# Redesigning a minibinder against structural protein P5

This site on structural protein P5 poses a problem of mixed chemistry. Acidic and basic side chains lie among small hydrophobic patches and exposed backbone, so a binder has to pair charges and satisfy hydrogen bonds while still fitting closely.

Target sequence: MSTTETRGVRNRNPGNIDYNPANKWQGQLPHNPALEKRFARFDTPENGIRALGKVLLTYQRKHGLRTVKAIISRWAPAVENDTAAYVRAVEANTGTRPGAEIDLAQAAVMAGFVKAIIHHENAGYEYPAAVLAEGVRRALL

Starting 63-residue minibinder: QGELKRYILFVEYIDPDGEPDAKIKITDATSVEGVVRFAEKVERYYKNKGYRITRMTAREDLR

In silico complex, binder last:
Amino acid sequence: MSTTETRGVRNRNPGNIDYNPANKWQGQLPHNPALEKRFARFDTPENGIRALGKVLLTYQRKHGLRTVKAIISRWAPAVENDTAAYVRAVEANTGTRPGAEIDLAQAAVMAGFVKAIIHHENAGYEYPAAVLAEGVRRALL
Amino acid sequence: QGELKRYILFVEYIDPDGEPDAKIKITDATSVEGVVRFAEKVERYYKNKGYRITRMTAREDLR
């Protein structure tokens, strides 16, 4: 990324999670509409990555979504995406056979999934590997 | 028809609140014409939501 950051990188919220006054994320900064009207802001990128991982875990654990296709279809509406292409990219990134059930509680699977979403949401941005790994570790606690 | 290839579409825009941002979209297509059709779908969606697209480019993902 050049000198101009994406909105998600600036907010340390690479999943672009909407601000919701009912949610109290670890490391969430107070809402400040002068800085960011729509999305949550985090104190560190690791905590923003954690929040993204927790959302994905909720899809799997609470809503029973067990495949990359099911999770991505919930995450990224088809009206603005090529869902099949997105699904194929995430399956490759997580080492997952097409259509196979996955377990996001496995750190390597979560890391590949989160990395793919971050790339998609932030114009290809890549965090340092240690930052990504720590965010994933926190999500899985 | 050509073989299916992966393309990365870079989308830069200003949202309705005046906030600049950028995303990528991934599409698999057999031709440049397929990529153009996908880009038009993305453009229509963003414009209908009040976004102003400032730049859109595509490249083949050779991985």

The binder lays its second strand along the target, with its first strand and helix contributing on either side. Each round tries a pair of substitutions on the working design, the best one so far. All structures and binding outcomes here are predictions from modeled interfaces, and none is measured.

## Round 1: R6F and K25R

Binder R6, on the first strand, touches target A89 and sits near the like-charged R88. K25, on the second, forms a salt bridge with target E80, hydrogen-bonds to N81 and rests against H120. The variant is predicted to bind far worse.

F6 covers target A85, R88 and A89, while R25 reaches the E80 backbone but loses the salt bridge and the N81 bond. Binder T27 and D28 also loosen from target D82. Either bulkier side chain could be unsettling this polar patch.

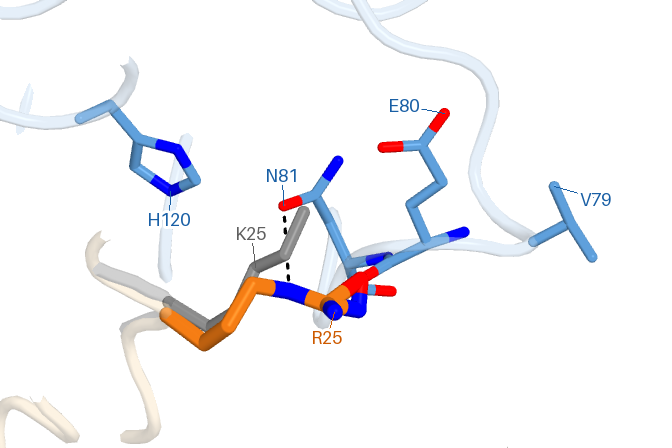
K25R beside target V79, E80, N81 and H120, with the old side chain gray, the new one orange and target residues blue. Here and below, any dashes link polar atoms that lie close in one sampled model; the text follows the consensus of the predictions, so the two can differ.

## Round 2: S31D and Y46F

Neither binder S31, in a loop, nor Y46, in the helix, has a lasting contact with the target. The ranking hardly moves, and the working design stays. Both replacements also remain off the interface, which probably explains the indifference.

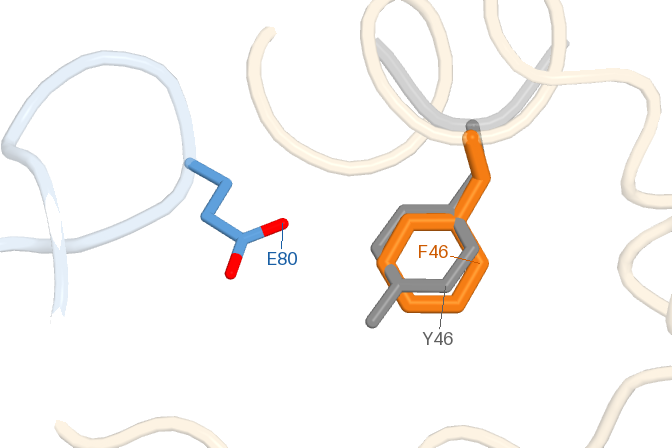
Y46F with target E80.

## Round 3: R6Y and D17E

Binder R6 lies by target R88 and A89, and loop residue D17 leans on target K37. This pair ranks lower and is dropped.

Y6 spreads over target A85, R88 and A89 and hydrogen-bonds to the A89 backbone, while E17 only grazes K37. An aromatic residue at position 6 has again added contacts without a predicted benefit, though its partner prevents a clean attribution.

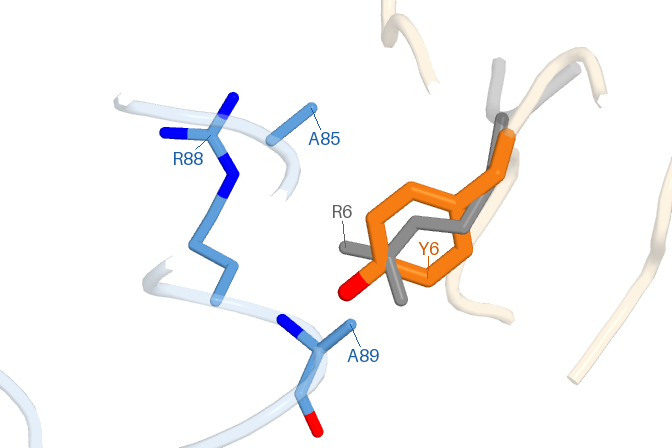
R6Y with target A85, R88 and A89.

## Round 4: D17E and I24Y

Binder D17 touches target K37. I24, on the second strand, sits against target H119, H120 and A123 and pairs backbone to backbone with H120. The result is a predicted gain, and both substitutions enter the working design.

Y24 keeps that pairing and extends to target G124, whose lack of a side chain may leave room for a ring. E17 scarcely reaches K37, and target E80 loses its salt bridge to K25 and its hydrogen bond to Y45. The wider coverage is a plausible benefit, but it is not isolated here.

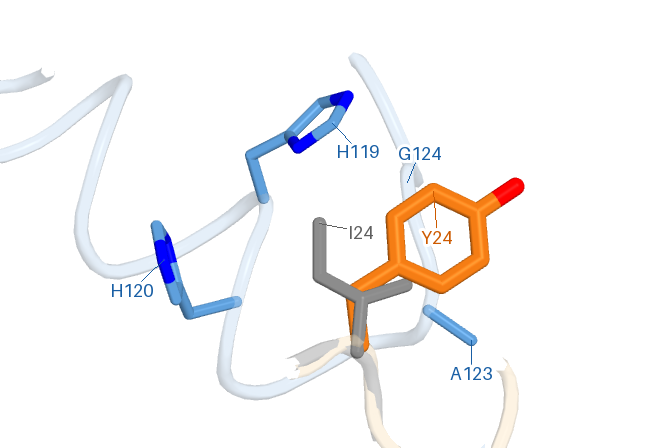
I24Y with target H119, H120, A123 and G124.

## Round 5: Y24H and K41M

Binder Y24 spans target H119, H120, A123 and G124. K41, in the helix, hydrogen-bonds to the backbone of target A78 and N81 and touches V79. Predicted binding is essentially unchanged, so neither substitution is kept.

H24 preserves the H120 pairing and adds a bond to the A123 backbone. M41 cannot make lysine's hydrogen bonds and settles against target E80. Either both changes are mild or they offset each other.

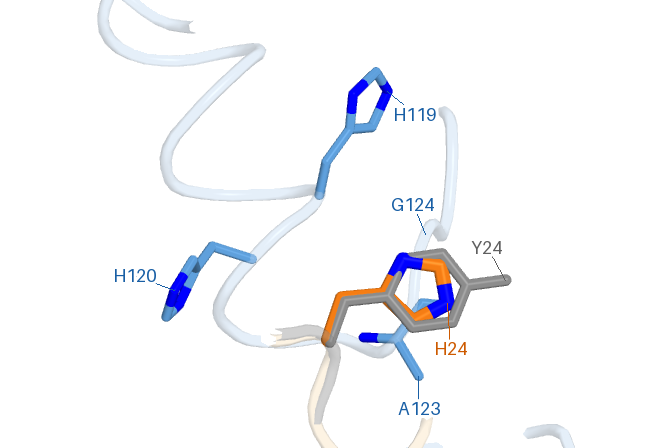
Y24H with target H119, H120, A123 and G124.

## Round 6: K25S and R55S

Binder K25 now hydrogen-bonds to target N81 and the E80 backbone, while R55, on the third strand, merely brushes target S2. The pair is predicted to destabilize the complex and is set aside.

S25 only skims target H120, and S55 touches nothing. Binder K41 and Y45 also lose contacts along target A78 to E80. Serine is probably too short to do lysine's job at this loop.

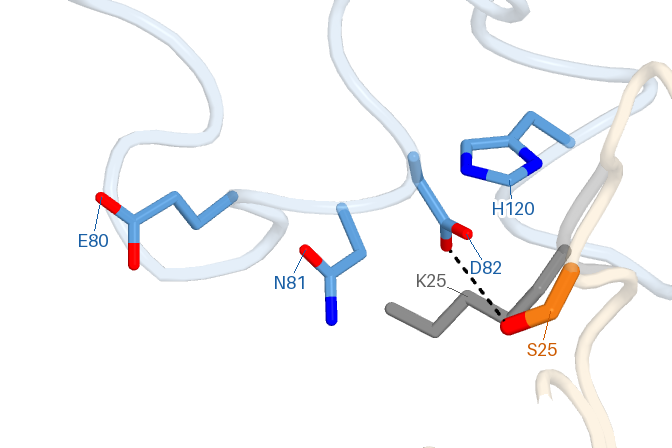
K25S with target E80, N81, D82 and H120.

## Round 7: F10H and Y24I

Binder F10, on the first strand, rests on target A123, which Y24 also touches along with H119, H120 and G124. The variant ranks level with the working design, which is retained.

H10 almost loses A123. I24 gives up G124, but target E80 regains its bonds to K25 and Y45. Isoleucine, tyrosine and histidine all preserve the H120 backbone pairing, which may matter more than the particular side chain.

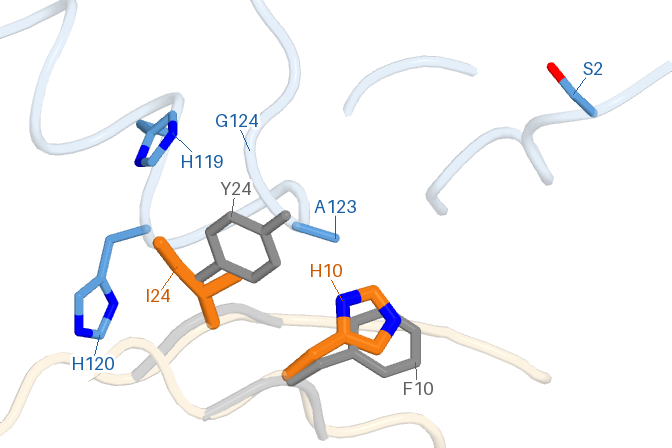
Y24I and F10H with target S2, H119, H120, A123 and G124.

## Round 8: R6T and P20R

Binder R6 still touches target A89 near R88, and P20, on the second strand, has no regular partner. This variant is predicted to bind better and becomes the working design.

T6 withdraws from the target, R20 reaches target T4, and binder D28 lies less closely against R88. Removing a positive charge near R88 without adding a ring may help. So may the new T4 contact, or replacing a proline in a strand; this round cannot separate them.

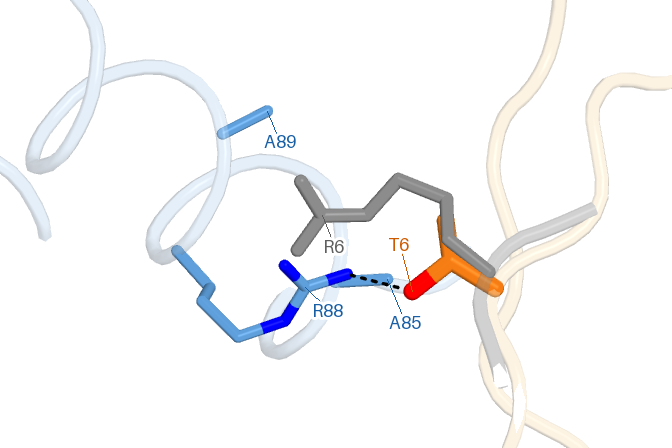
R6T with target A85, R88 and A89.

## Round 9: E19T and F38M

Binder E19, on the second strand, lies against target R7 and forms a salt bridge with R10, despite the nearby acidic E36. F38, in the helix, covers target N81 and D82. The outcome is a predicted loss, and both are discarded.

M38 keeps the same partners, whereas T19 holds R7 but loses the R10 salt bridge. That missing charge pair is the likelier cost, even though binder R20 gains a backbone bond to R10 and K25 recovers its salt bridge to E80.

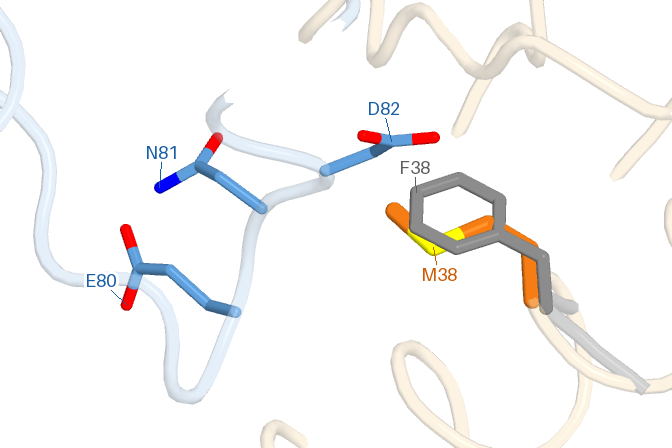
F38M with target E80, N81 and D82.

## Round 10: E17D and V32I

Binder E17 grazes target K37, and V32, in the helix, is clear of the target. No real difference is predicted, so the working design stands. D17 restores closer contact with K37, apparently to little effect, and I32 stays out of reach.

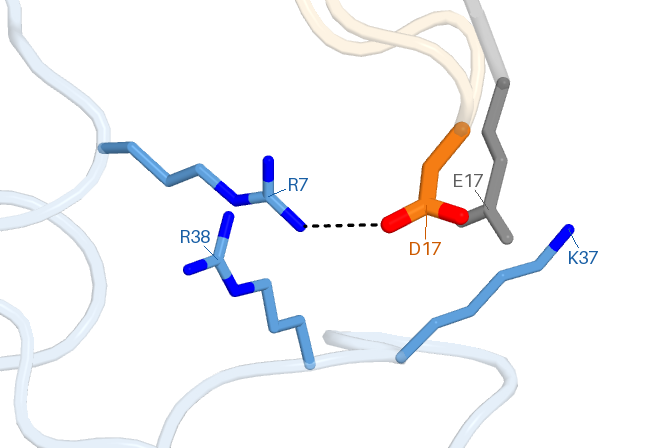
E17D with target R7, K37 and R38.

## Round 11: E17D and E43M

Binder E17, at the fringe of target K37, is shortened again, this time alongside helix residue E43, which has no target partner. The ranking is about the same, and neither is adopted.

D17 now only brushes K37, and M43 makes no contact. Either acid seems acceptable at position 17, which points tentatively to I24Y for the gain in round 4.

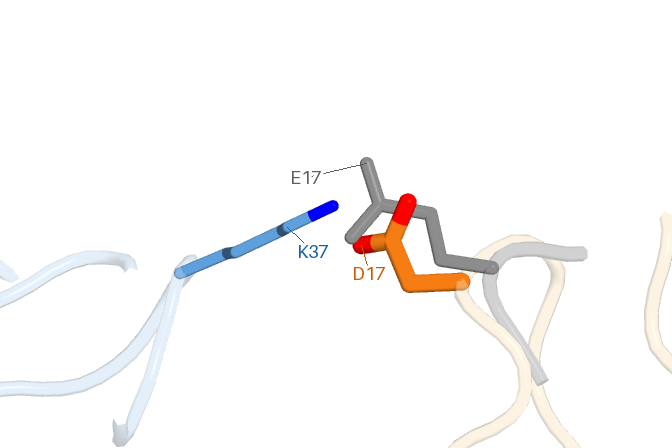
E17D with target K37.

## Round 12: K41Y and R63W

Binder K41 bonds to the target backbone at A78 and N81 and touches V79, while the terminal R63 just reaches target H119. A large predicted loss follows, and the pair is rejected.

Y41 exchanges those bonds for one to the V79 backbone, and binder F38 loses target N81. W63 gains contact with target N93, A116 and H119. Since M41 lost the lysine's bonds without a net penalty, their absence is an incomplete explanation; the bulk of either new ring may be responsible.

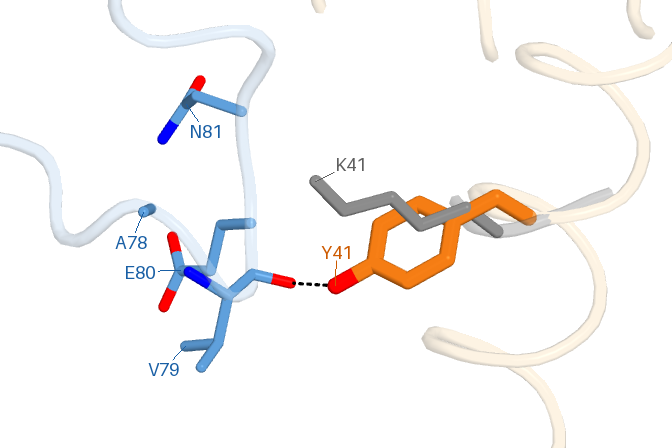
K41Y with target A78, V79, E80 and N81.

## Round 13: Y24I and K25Y

Binder Y24 pairs with target H120 and covers H119, A123 and G124, and K25 bonds to N81 and the E80 backbone. The variant ranks far lower and goes no further.

I24 keeps the backbone pairing, but Y25 merely rests against H120. Binder I26 loses target Y86, and T27 loosens from D82. Because Y24I was tolerated in round 7, suspicion falls on K25Y, whose rigid ring seems unable to replace a flexible amine.

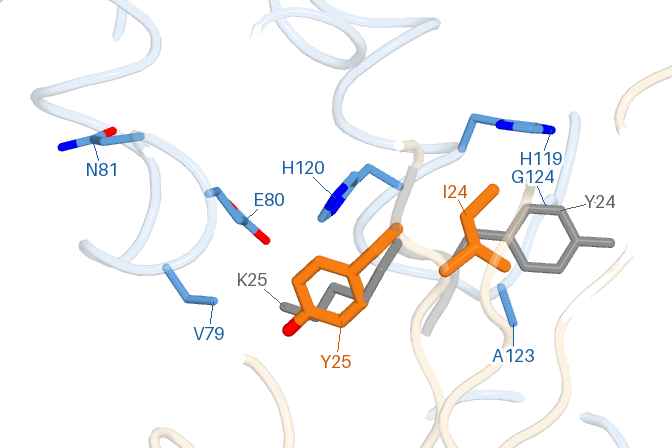
Y24I and K25Y with target V79, E80, N81, H119, H120, A123 and G124.

## Round 14: E17R and K23A

Binder E17 is in faint contact with target K37, while K23, on the second strand, lies against target E121 and forms a salt bridge with it. Predicted binding is much worse, and the working design is unchanged.

Neither replacement holds the target, and the binder shifts position. F10 leaves target A123, and the salt bridge to target R7 passes from D15 to D21. Losing the E121 anchor could explain the shift, although an arginine near K37 may add repulsion.

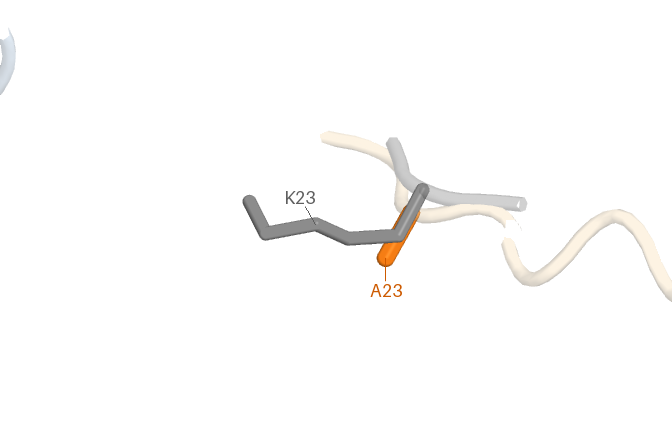
K23A, with the old binder laid onto the new pose and no target residue near enough to draw.

## Round 15: K23Y and K25H

Binder K23 pairs with target E121, and K25 bonds to N81 and the E80 backbone. Replacing both is predicted to destabilize the complex severely, so the lysines stay.

The variant cannot be placed reliably on the target, leaving no new contacts to interpret. The removal of both amines facing this acidic stretch is a plausible cause.

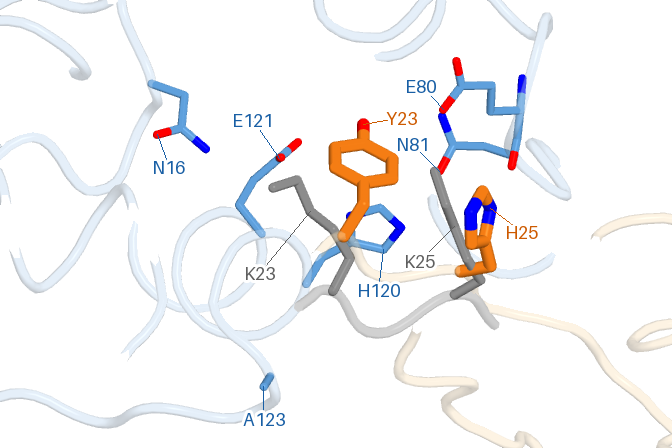
K23Y and K25H with target N16, E80, N81, H120, E121 and A123.

## Round 16: T6N and E19M

Binder T6 is off the interface, while E19 touches target R7 and pairs with R10 near E36. This variant is predicted to bind worse and is not kept.

N6 likewise touches nothing. M19 retains R7 but cannot form the salt bridge. As in round 9, a new backbone bond from R20 to target R10 does not appear to compensate, suggesting that the charge at position 19 matters.

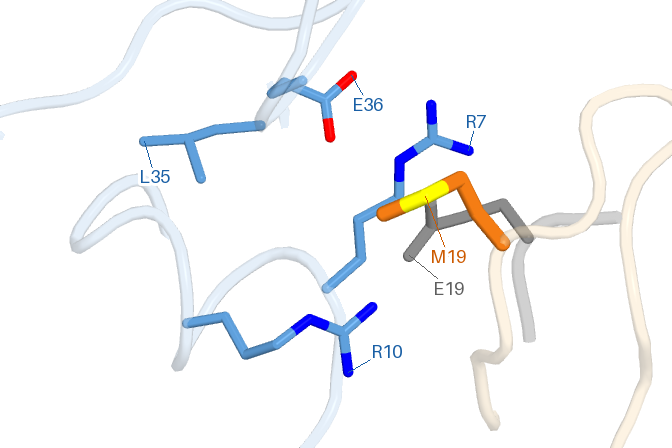
E19M with target R7, R10, L35 and E36.

## Round 17: D21E and T27K

On the binder's second strand, D21 touches target R7 and bonds to its backbone, while T27 touches and bonds to target D82. The pair ranks far lower and is discarded.

No trustworthy binding arrangement emerges, so contacts cannot explain the loss. Both substitutions lengthen a short polar side chain, which may spoil a close fit even when the charge looks suitable.

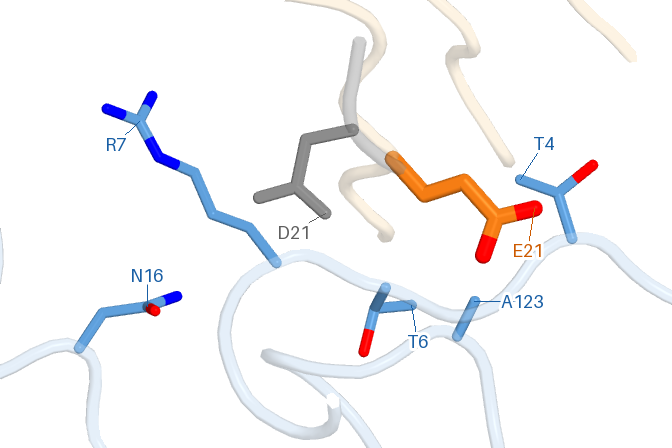
D21E near target T4, T6, R7, N16 and A123, with the variant laid onto the earlier design's pose.

## The best design and what P5 favors

The best design comes from round 8 and carries R6T, D17E, P20R and I24Y. It ranks higher than the start, with a confidently predicted interface.

Final sequence: QGELKTYILFVEYIDPEGERDAKYKITDATSVEGVVRFAEKVERYYKNKGYRITRMTAREDLR

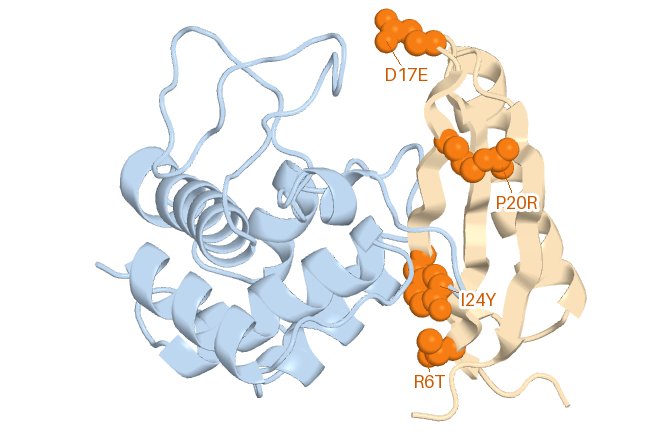
The final complex, with the target pale blue, the binder pale orange and the changed side chains as orange spheres.

The predictions favor a second strand that pairs its backbone with target H120 and presents well-matched polar side chains. That means an acid at binder position 19 for target R10, lysine at 23 for E121, and lysine at 25 for the E80 backbone and N81. They also favor keeping short D21 against target R7 and T27 against D82, though these were only changed together. Position 24 accepts tyrosine, isoleucine or histidine, and arginine at 20 accompanies a predicted gain.

Around this core, binder D15 and D28 form salt bridges with target R7 and R88, and I26 supplies hydrophobic contact with A85, Y86 and H120; none of these was varied. Binder F38, K41 and Y45 cover the target loop from A78 to D82. Position 6 fares best in the design with a small, uncharged threonine, and position 17 takes either acid.

The predictions argue against removing the charges at 19 and 23, replacing K25 even with arginine, or placing aromatic rings at 6, 41 or 63, although each of these was tried alongside another substitution. In these models, added contact area is no dependable substitute for well-placed charges and hydrogen bonds.